User: The target is Regulator of microtubule dynamics protein 1 from Phytophthora.

Target sequence: MVSAEALQVDELNNDITFDRRELLNKLKEMHAAHPEDIGVIWRLTRACYDVSNLKATSDNEKKNLIYDAHDIIKKALDLTQDNAEVHNW

Starting nanobody, numbered sequentially: QVQLQESGGGLVQAGGSLRLSCAASGSISSFDAMGWYRQAPGKEREFVAGILQQGFPNYADSVKGRFTISRDNAKNTVYLQMNSLKPEDTAVYYCAVATFRQFLFMRRPGAEVAYWGQGTQVTVSS

A model of the two together, with the target as the first chain:
């Protein structure tokens, strides 16, 4: 998923007027479809942090988003350490 | 362009401690990760530790439990607290900045980072 979908997501990310929660939801869907795609994982993590920093995000939601991002990153690090085949993506 | 300024290296006896610092300046807004690599004489440069802007330390197996990475985002500064030092930790330690993607691969041999510092010598005597 490194080409067309990644370019679309990056265009939306660069558009500061695009809703950060919509971007997060899009990346959650992409992650559900491609749970071991490193390109999706790091973009999803970035989206979690961006939403967690919004003024409208409650303290409880911020805590949950950070926890979720950390869990996702931990799994991604396991993939990049233990799987030589990850280089092919 | 990014500039990295390492400090804190030196000579210490085995079992001792050192704390390294590295301040980053310049065009750093696109680099979510900072970290440390090291290179001993006659060896390849190897990953030591990395950390994202939001936290999340990542360590090489050889230093886990002995070294602690942290950062001060307001100062764009990363720290490496090195405890229980061994002679095999003797190396030049290099500060690095990296993207989010590069962070996920920092532990792999030959991993890319965006910029390197000039390095600081750490010498651990037996």
């Amino acid at each position: 998923m490194v080409s067309a979908e990644a370019l679309q997501v990056d265009e939306l990310n660069n558009d500061i007027t695009f809703d950060r929660r919509e971007l997060l939801n899009k990346l959650k869907e992409m992650h559900a479809a491609h749970p071991e795609d490193i390109g999706v994982i790091w973009r999803l993590t970035r989206a979690c942090y961006d939403v967690s920093n919004l003024k409208a995000t409650s303290d409880n939601e911020k805590k949950n988003l950070i926890y979720d991002a950390h869990d996702i990153i931990k799994k991604a690090l396991d993939l990049t350490q233990d799987n030589a085949e990850v280089h092919n993506w | 362009q990014v500039q990295l300024q390492e400090s804190g290296g030196g000579l210490v006896q085995a079992g001792g401690s050192l704390r390294l610092s590295c301040a980053a300046s310049g065009s750093i807004s696109s680099f979510d990760a900072m970290g440390w690599y090291r290179q001993a004489p006659g060896k390849e440069r190897e990953f030591v530790a990395g950390i994202l802007q939001q936290g999340f330390p990542n360590y090489a197996d050889s230093v886990k439990g002995r070294f602690t990475i942290s950062r001060d985002n307001a100062k764009n500064t990363v720290y490496l607290q090195m405890n229980s030092l061994k002679p095999e930790d003797t190396a030049v330690y290099y500060c690095a900045v990296a993207t989010f993607r590069q962070f996920l691969f920092m532990r792999r041999p030959g991993a890319e980072v965006a910029y390197w510092g000039q390095g600081t010598q750490v010498t651990v005597s037996s």

Reply: All structures and binding outcomes here are computed, and none is measured.

User: Binder Q54 in CDR2 packs against target Y49. Binder R108 in CDR3 hydrogen-bonds to target H87 and the backbone of T80 and N83. Should I prioritize Q54N+R108I?

Reply: No, predicted binding falls sharply, so the starting design remains the running best. The variant has no reliable modelled pose. Isoleucine cannot make arginine's side-chain hydrogen bonds, which may matter, though the shorter N54 could also contribute.

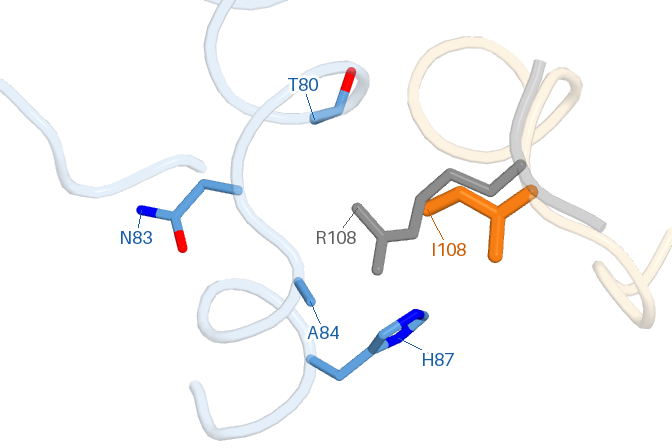
R108I overlaid on the starting pose near target T80, N83 and H87, with the old side chain gray, the new one orange and target residues blue. In every panel, a dashed line is a polar contact in that particular model; only those that persist from model to model count as bonds in the text.

User: Binder L52 grazes target Y49 and I73, while binder R101 lies against target W42. Is L52V+R101W an improvement or a regression?

Reply: A large predicted regression, with no dependable pose. Tryptophan may be too bulky beside target W42, or valine may support CDR2 less well.

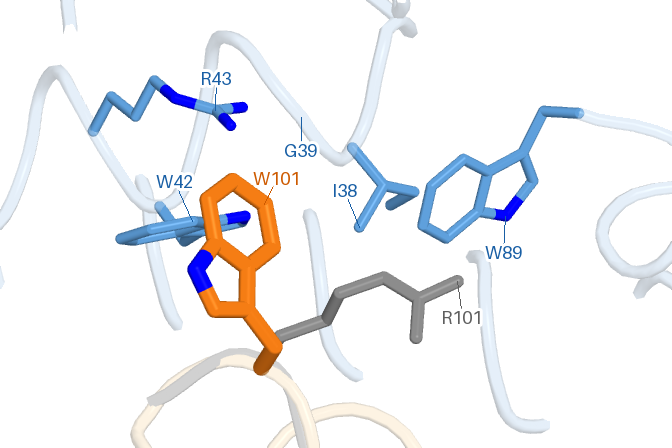
R101W overlaid on the starting pose near target I38, W42 and W89.

User: Does Q54D+R101E improve binding? Those binder positions start out against target Y49 and W42, respectively.

Reply: Yes, it is a predicted improvement and becomes the running best. Binder D54 still packs against target Y49 and adds hydrogen bonds to Y49 and H70, while binder E101 stays against target W42. A carboxylate is a good acceptor for tyrosine and histidine, which plausibly explains the gain, although the charge reversal at 101 may share the credit.

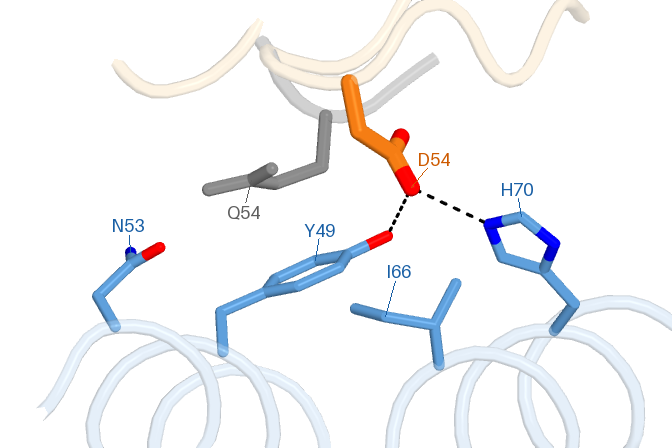
Q54D with target Y49, N53, I66 and H70.

User: In CDR2, binder Q53 has no stable contact, and binder F56 rests on target H70, I73 and K74. Is Q53F+F56W a gain or a loss?

Reply: A predicted gain, so both mutations join the running best. Binder F53 packs against target Y49, and binder W56 keeps the old contacts while reaching target L77. Binder L52, E101 and F103 also settle against target Y49, W89 and I73, respectively, though binder L104 leaves target L77. The added aromatic surface probably covers these helices more fully.

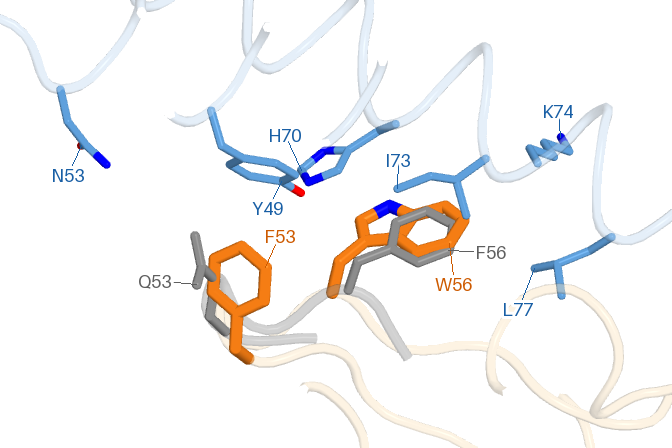
Q53F+F56W with target Y49, H70, I73, K74 and L77.

User: Binder D54 hydrogen-bonds to target Y49 and H70, and binder E101 touches target W42 and W89. Would D54N+E101D strengthen the grip?

Reply: No, the predicted grip is much weaker, and the pose is uncertain. Both mutations look conservative, but one removes a charge and the other shortens a side chain. Either could be a feature the interface depends on.

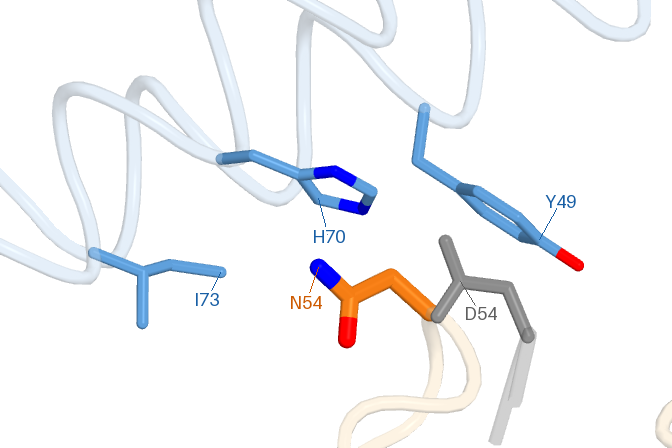
D54N with target Y49, H70 and I73.

User: In CDR3, binder F105 contacts target I38, T80, V86, H87 and N88. Binder R107 packs against target L77 and Q81 and forms a salt bridge with D78. Tell me plainly whether F105L+R107P helps or harms.

Reply: It harms predicted binding badly. Binder L105 retains only target I38. Binder P107 keeps the packing but loses the salt bridge, and neighboring contacts shift. Losing the broad ring, the charge pair or both is the likely cause.

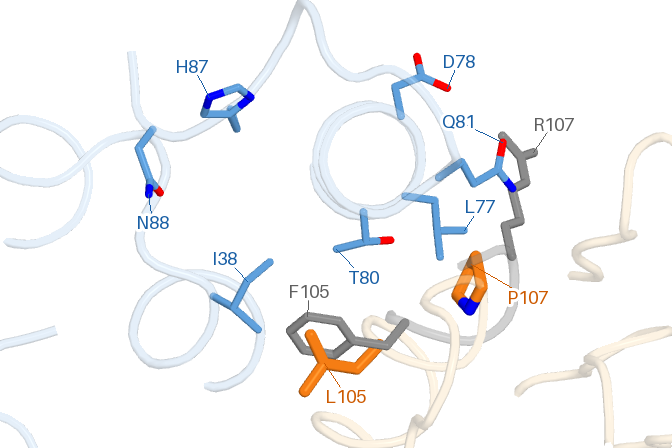
F105L+R107P with target I38, L77, D78, T80 and Q81.

User: Binder L52 now packs against target Y49, and binder R107 pairs with target D78. Should I put L52V+R107Y high on my list?

Reply: No, binding is expected to drop steeply, and no convincing pose emerges. Tyrosine cannot form the salt bridge, but L52V has now appeared in two losing variants and is equally suspect.

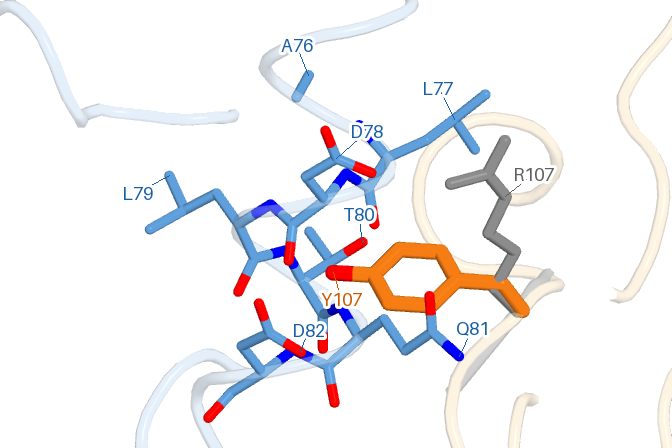
R107Y overlaid on the running best's pose near target L77, D78 and Q81.

User: Binder N58 touches target L77, and binder F100 lies across target T45, Y49 and I73. Is N58D+F100P an improvement or a regression?

Reply: A major regression in the prediction, without a trustworthy pose. Proline offers less surface and may distort CDR3, while aspartate would put a charge beside the nonpolar target L77.

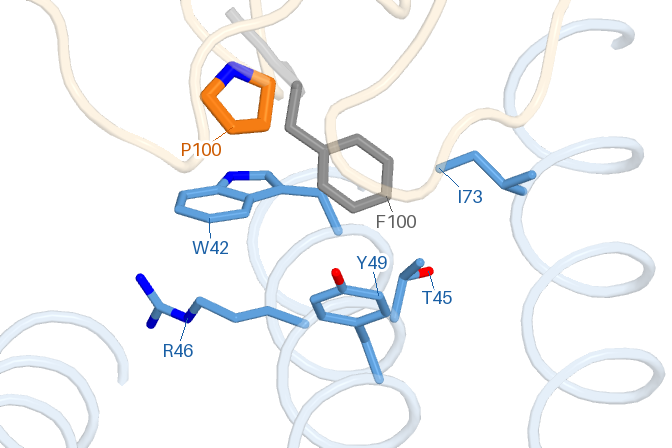
F100P with target W42, T45, R46, Y49 and I73.

User: Binder Q102 only brushes target N88, while binder F105 spans target I38, T80 and V86 through N88. Is Q102L+F105I an improvement?

Reply: No, modelled binding is far worse, and the binder's placement is unclear. As with leucine earlier, a branched side chain at 105 may be a poor substitute for a flat ring, though Q102L could also be responsible.

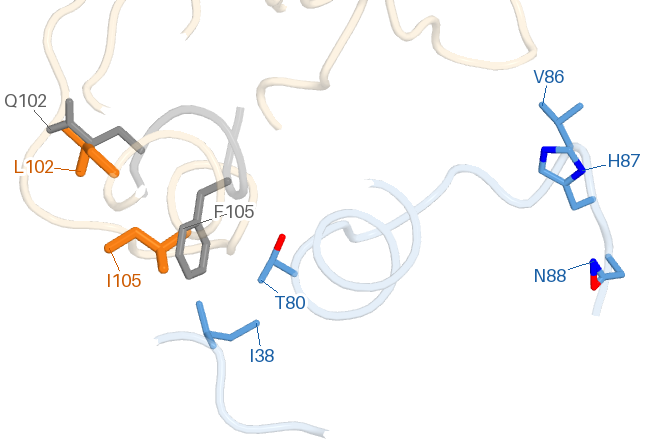
Q102L+F105I with target I38, T80, V86, H87 and N88.

User: Binder F53 sits against target Y49, and binder F105 covers the patch around target I38 and T80. Is F53I+F105R a gain or a loss?

Reply: A heavy predicted loss. Binder I53 makes no lasting contact, and binder R105 only skims target I38. Binder L52 also leaves target Y49, and binder W56 and N58 leave target L77. Removing both rings seems to loosen packing across the interface.

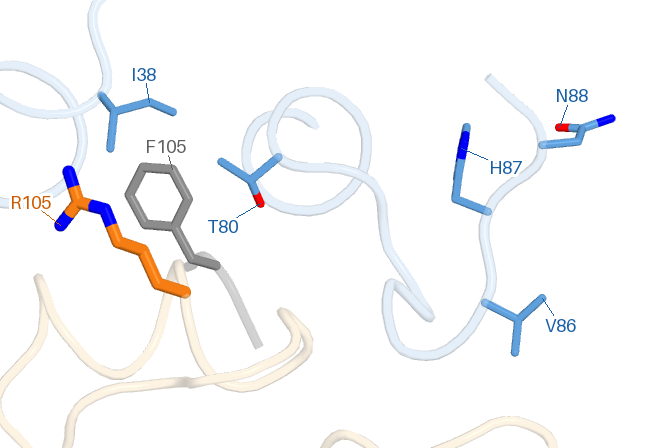
F105R with target I38, T80, V86, H87 and N88.

User: Binder R108 now packs against target T80 and A84 and hydrogen-bonds to the backbone of A84 and V86. Binder F53 contacts target Y49. Would F53A+R108Q tighten the hold?

Reply: No, the modelled hold weakens greatly. Binder A53 has no persistent contact, and binder Q108 makes just a hydrogen bond to the target T80 backbone. Binder F100 and L104 also lose target I73. Both replacements probably lack the reach of the originals.

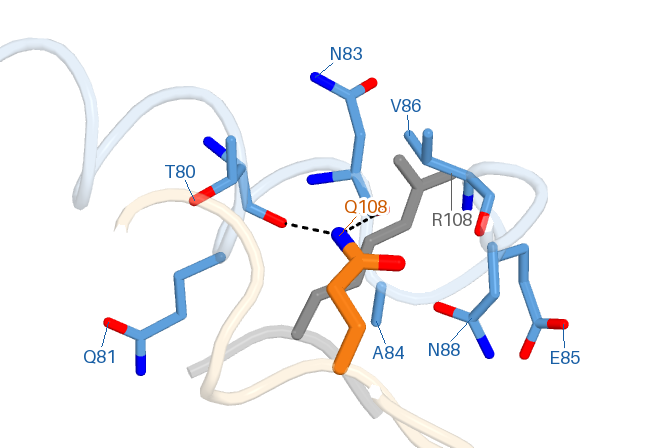
R108Q with target T80, N83, A84 and V86.

User: Binder R107 pairs with target D78, and binder R108 bonds to the target backbone at A84 and V86. Does R107K+R108V help or harm?

Reply: It does substantial harm in the prediction. Binder K107 holds no stable contact despite its positive charge, and binder V108 merely packs against target A84. Arginine's long reach and multiple hydrogen-bond donors may matter more than charge alone.

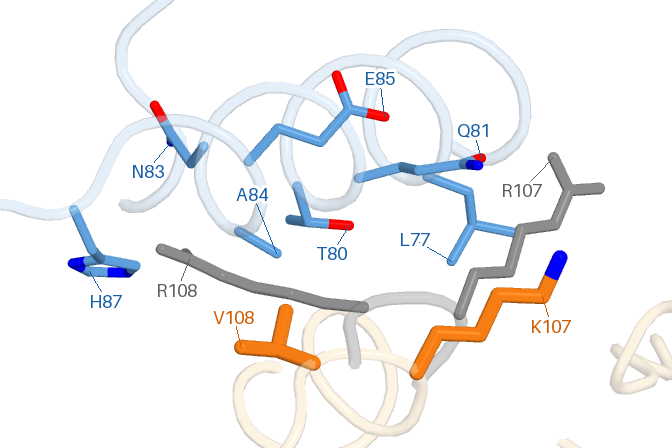
R107K+R108V with target L77, T80, Q81 and A84.

User: Binder E101 lies against target W42 and W89, and binder F103 against target I73. Should I prioritize E101D+F103W?

Reply: No, predicted binding falls a long way, with no credible pose. Both variants containing E101D lose, suggesting that glutamate's length is useful, but tryptophan could also crowd position 103.

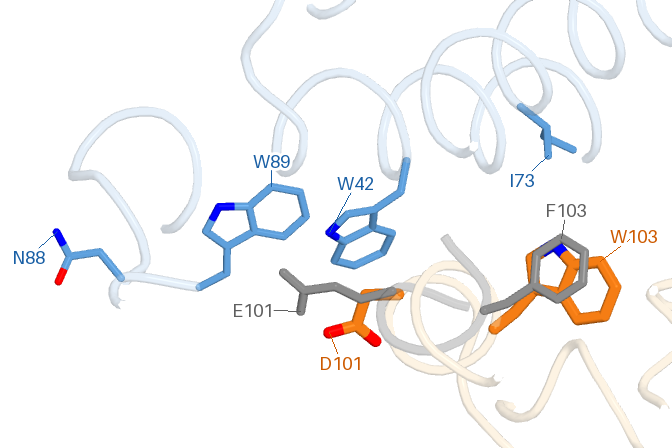
E101D+F103W with target W42, I73, N88 and W89.

User: Binder R108 engages target T80, A84 and V86, whereas binder E112 has no regular contact. Is R108Y+E112S an improvement or a regression?

Reply: A severe predicted regression, and the pose is unresolved. A rigid tyrosine may fit poorly where arginine meets the target backbone. An indirect effect of E112S on CDR3 is also possible.

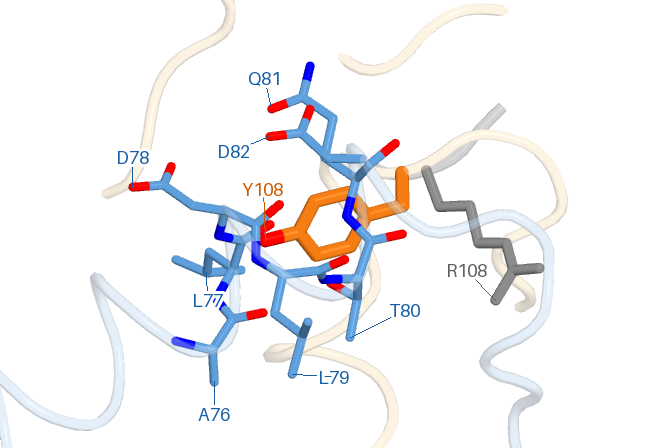
R108Y overlaid on the running best's pose near target L77, T80 and Q81.

User: Binder L104 packs against target W42, I73 and A76, and its backbone hydrogen-bonds to T80. Binder R108 again contacts target T80, A84 and V86. Does L104I+R108F improve binding?

Reply: No, computed binding is much poorer, with no well-defined pose. Isoleucine branches closer to the backbone and may fit worse between the helices. Phenylalanine also removes the hydrogen-bond donors at 108.

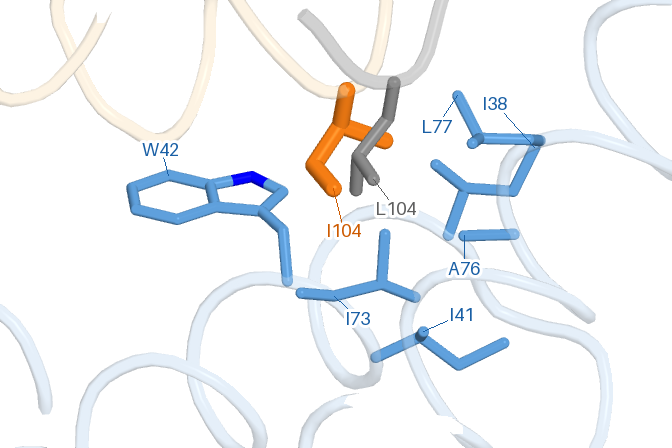
L104I with target I38, I41, W42, I73 and A76.

User: Binder F100 contacts target T45, Y49 and I73, and binder F105 contacts target I38, T80 and V86 through N88. Is F100L+F105Y a gain or a loss?

Reply: A large predicted gain, making this the running best. Binder L100 packs against target W42, T45 and R46, binder Y105 keeps target I38 and T80, and binder L104 reaches target I41. Some contacts disappear, including binder W56 with target L77, binder E101 with target W89, and binder R108's hydrogen bond to target A84. Leucine may let CDR3 seat better while tyrosine preserves the ring, but the contacts do not fully explain a gain this size.

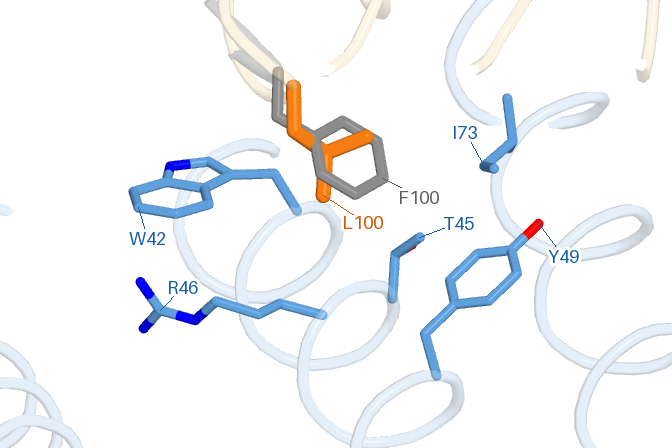
F100L with target W42, T45, R46, Y49 and I73.

User: Which design is best overall?

Reply: The one carrying Q53F+Q54D+F56W+F100L+R101E+F105Y, which has a confidently modelled interface and far better predicted binding than the start.

Final sequence: QVQLQESGGGLVQAGGSLRLSCAASGSISSFDAMGWYRQAPGKEREFVAGILFDGWPNYADSVKGRFTISRDNAKNTVYLQMNSLKPEDTAVYYCAVATLEQFLYMRRPGAEVAYWGQGTQVTVSS

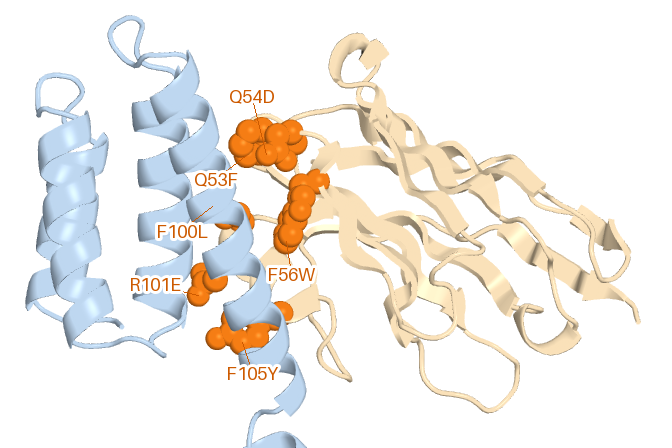
The final complex, with the target pale blue, the binder pale orange and side chains that differ from the start as orange spheres.

User: What does this target want from a binder?

Reply: The predictions favor nonpolar packing across its helices, supported by a few well-placed polar groups. Mutations always come in pairs here, so preferences at single positions are inferences.

In CDR2, they favor aromatic residues at binder 53 and 56, with phenylalanine against target Y49 and tryptophan over target H70, I73 and K74. Aspartate at binder 54 supplies hydrogen bonds to target Y49 and H70.

In CDR3, they favor leucine at binder 100 and glutamate at 101 beside target W42, and phenylalanine at binder 103 against target I73. Binder L104 fits among target I38, I41, W42, I73 and A76, with a backbone hydrogen bond to T80. Binder 105 appears to need a ring over target I38 and T80, with tyrosine in the best design. Arginine suits binder 107, opposite target D78, and binder 108, against target T80 and V86.

The predictions argue against replacing either arginine, removing the rings at binder 53 or 105, or putting proline into these CDR3 contacts. Even the mild-looking binder mutations L52V, D54N, E101D and L104I appear only in variants predicted to bind far worse.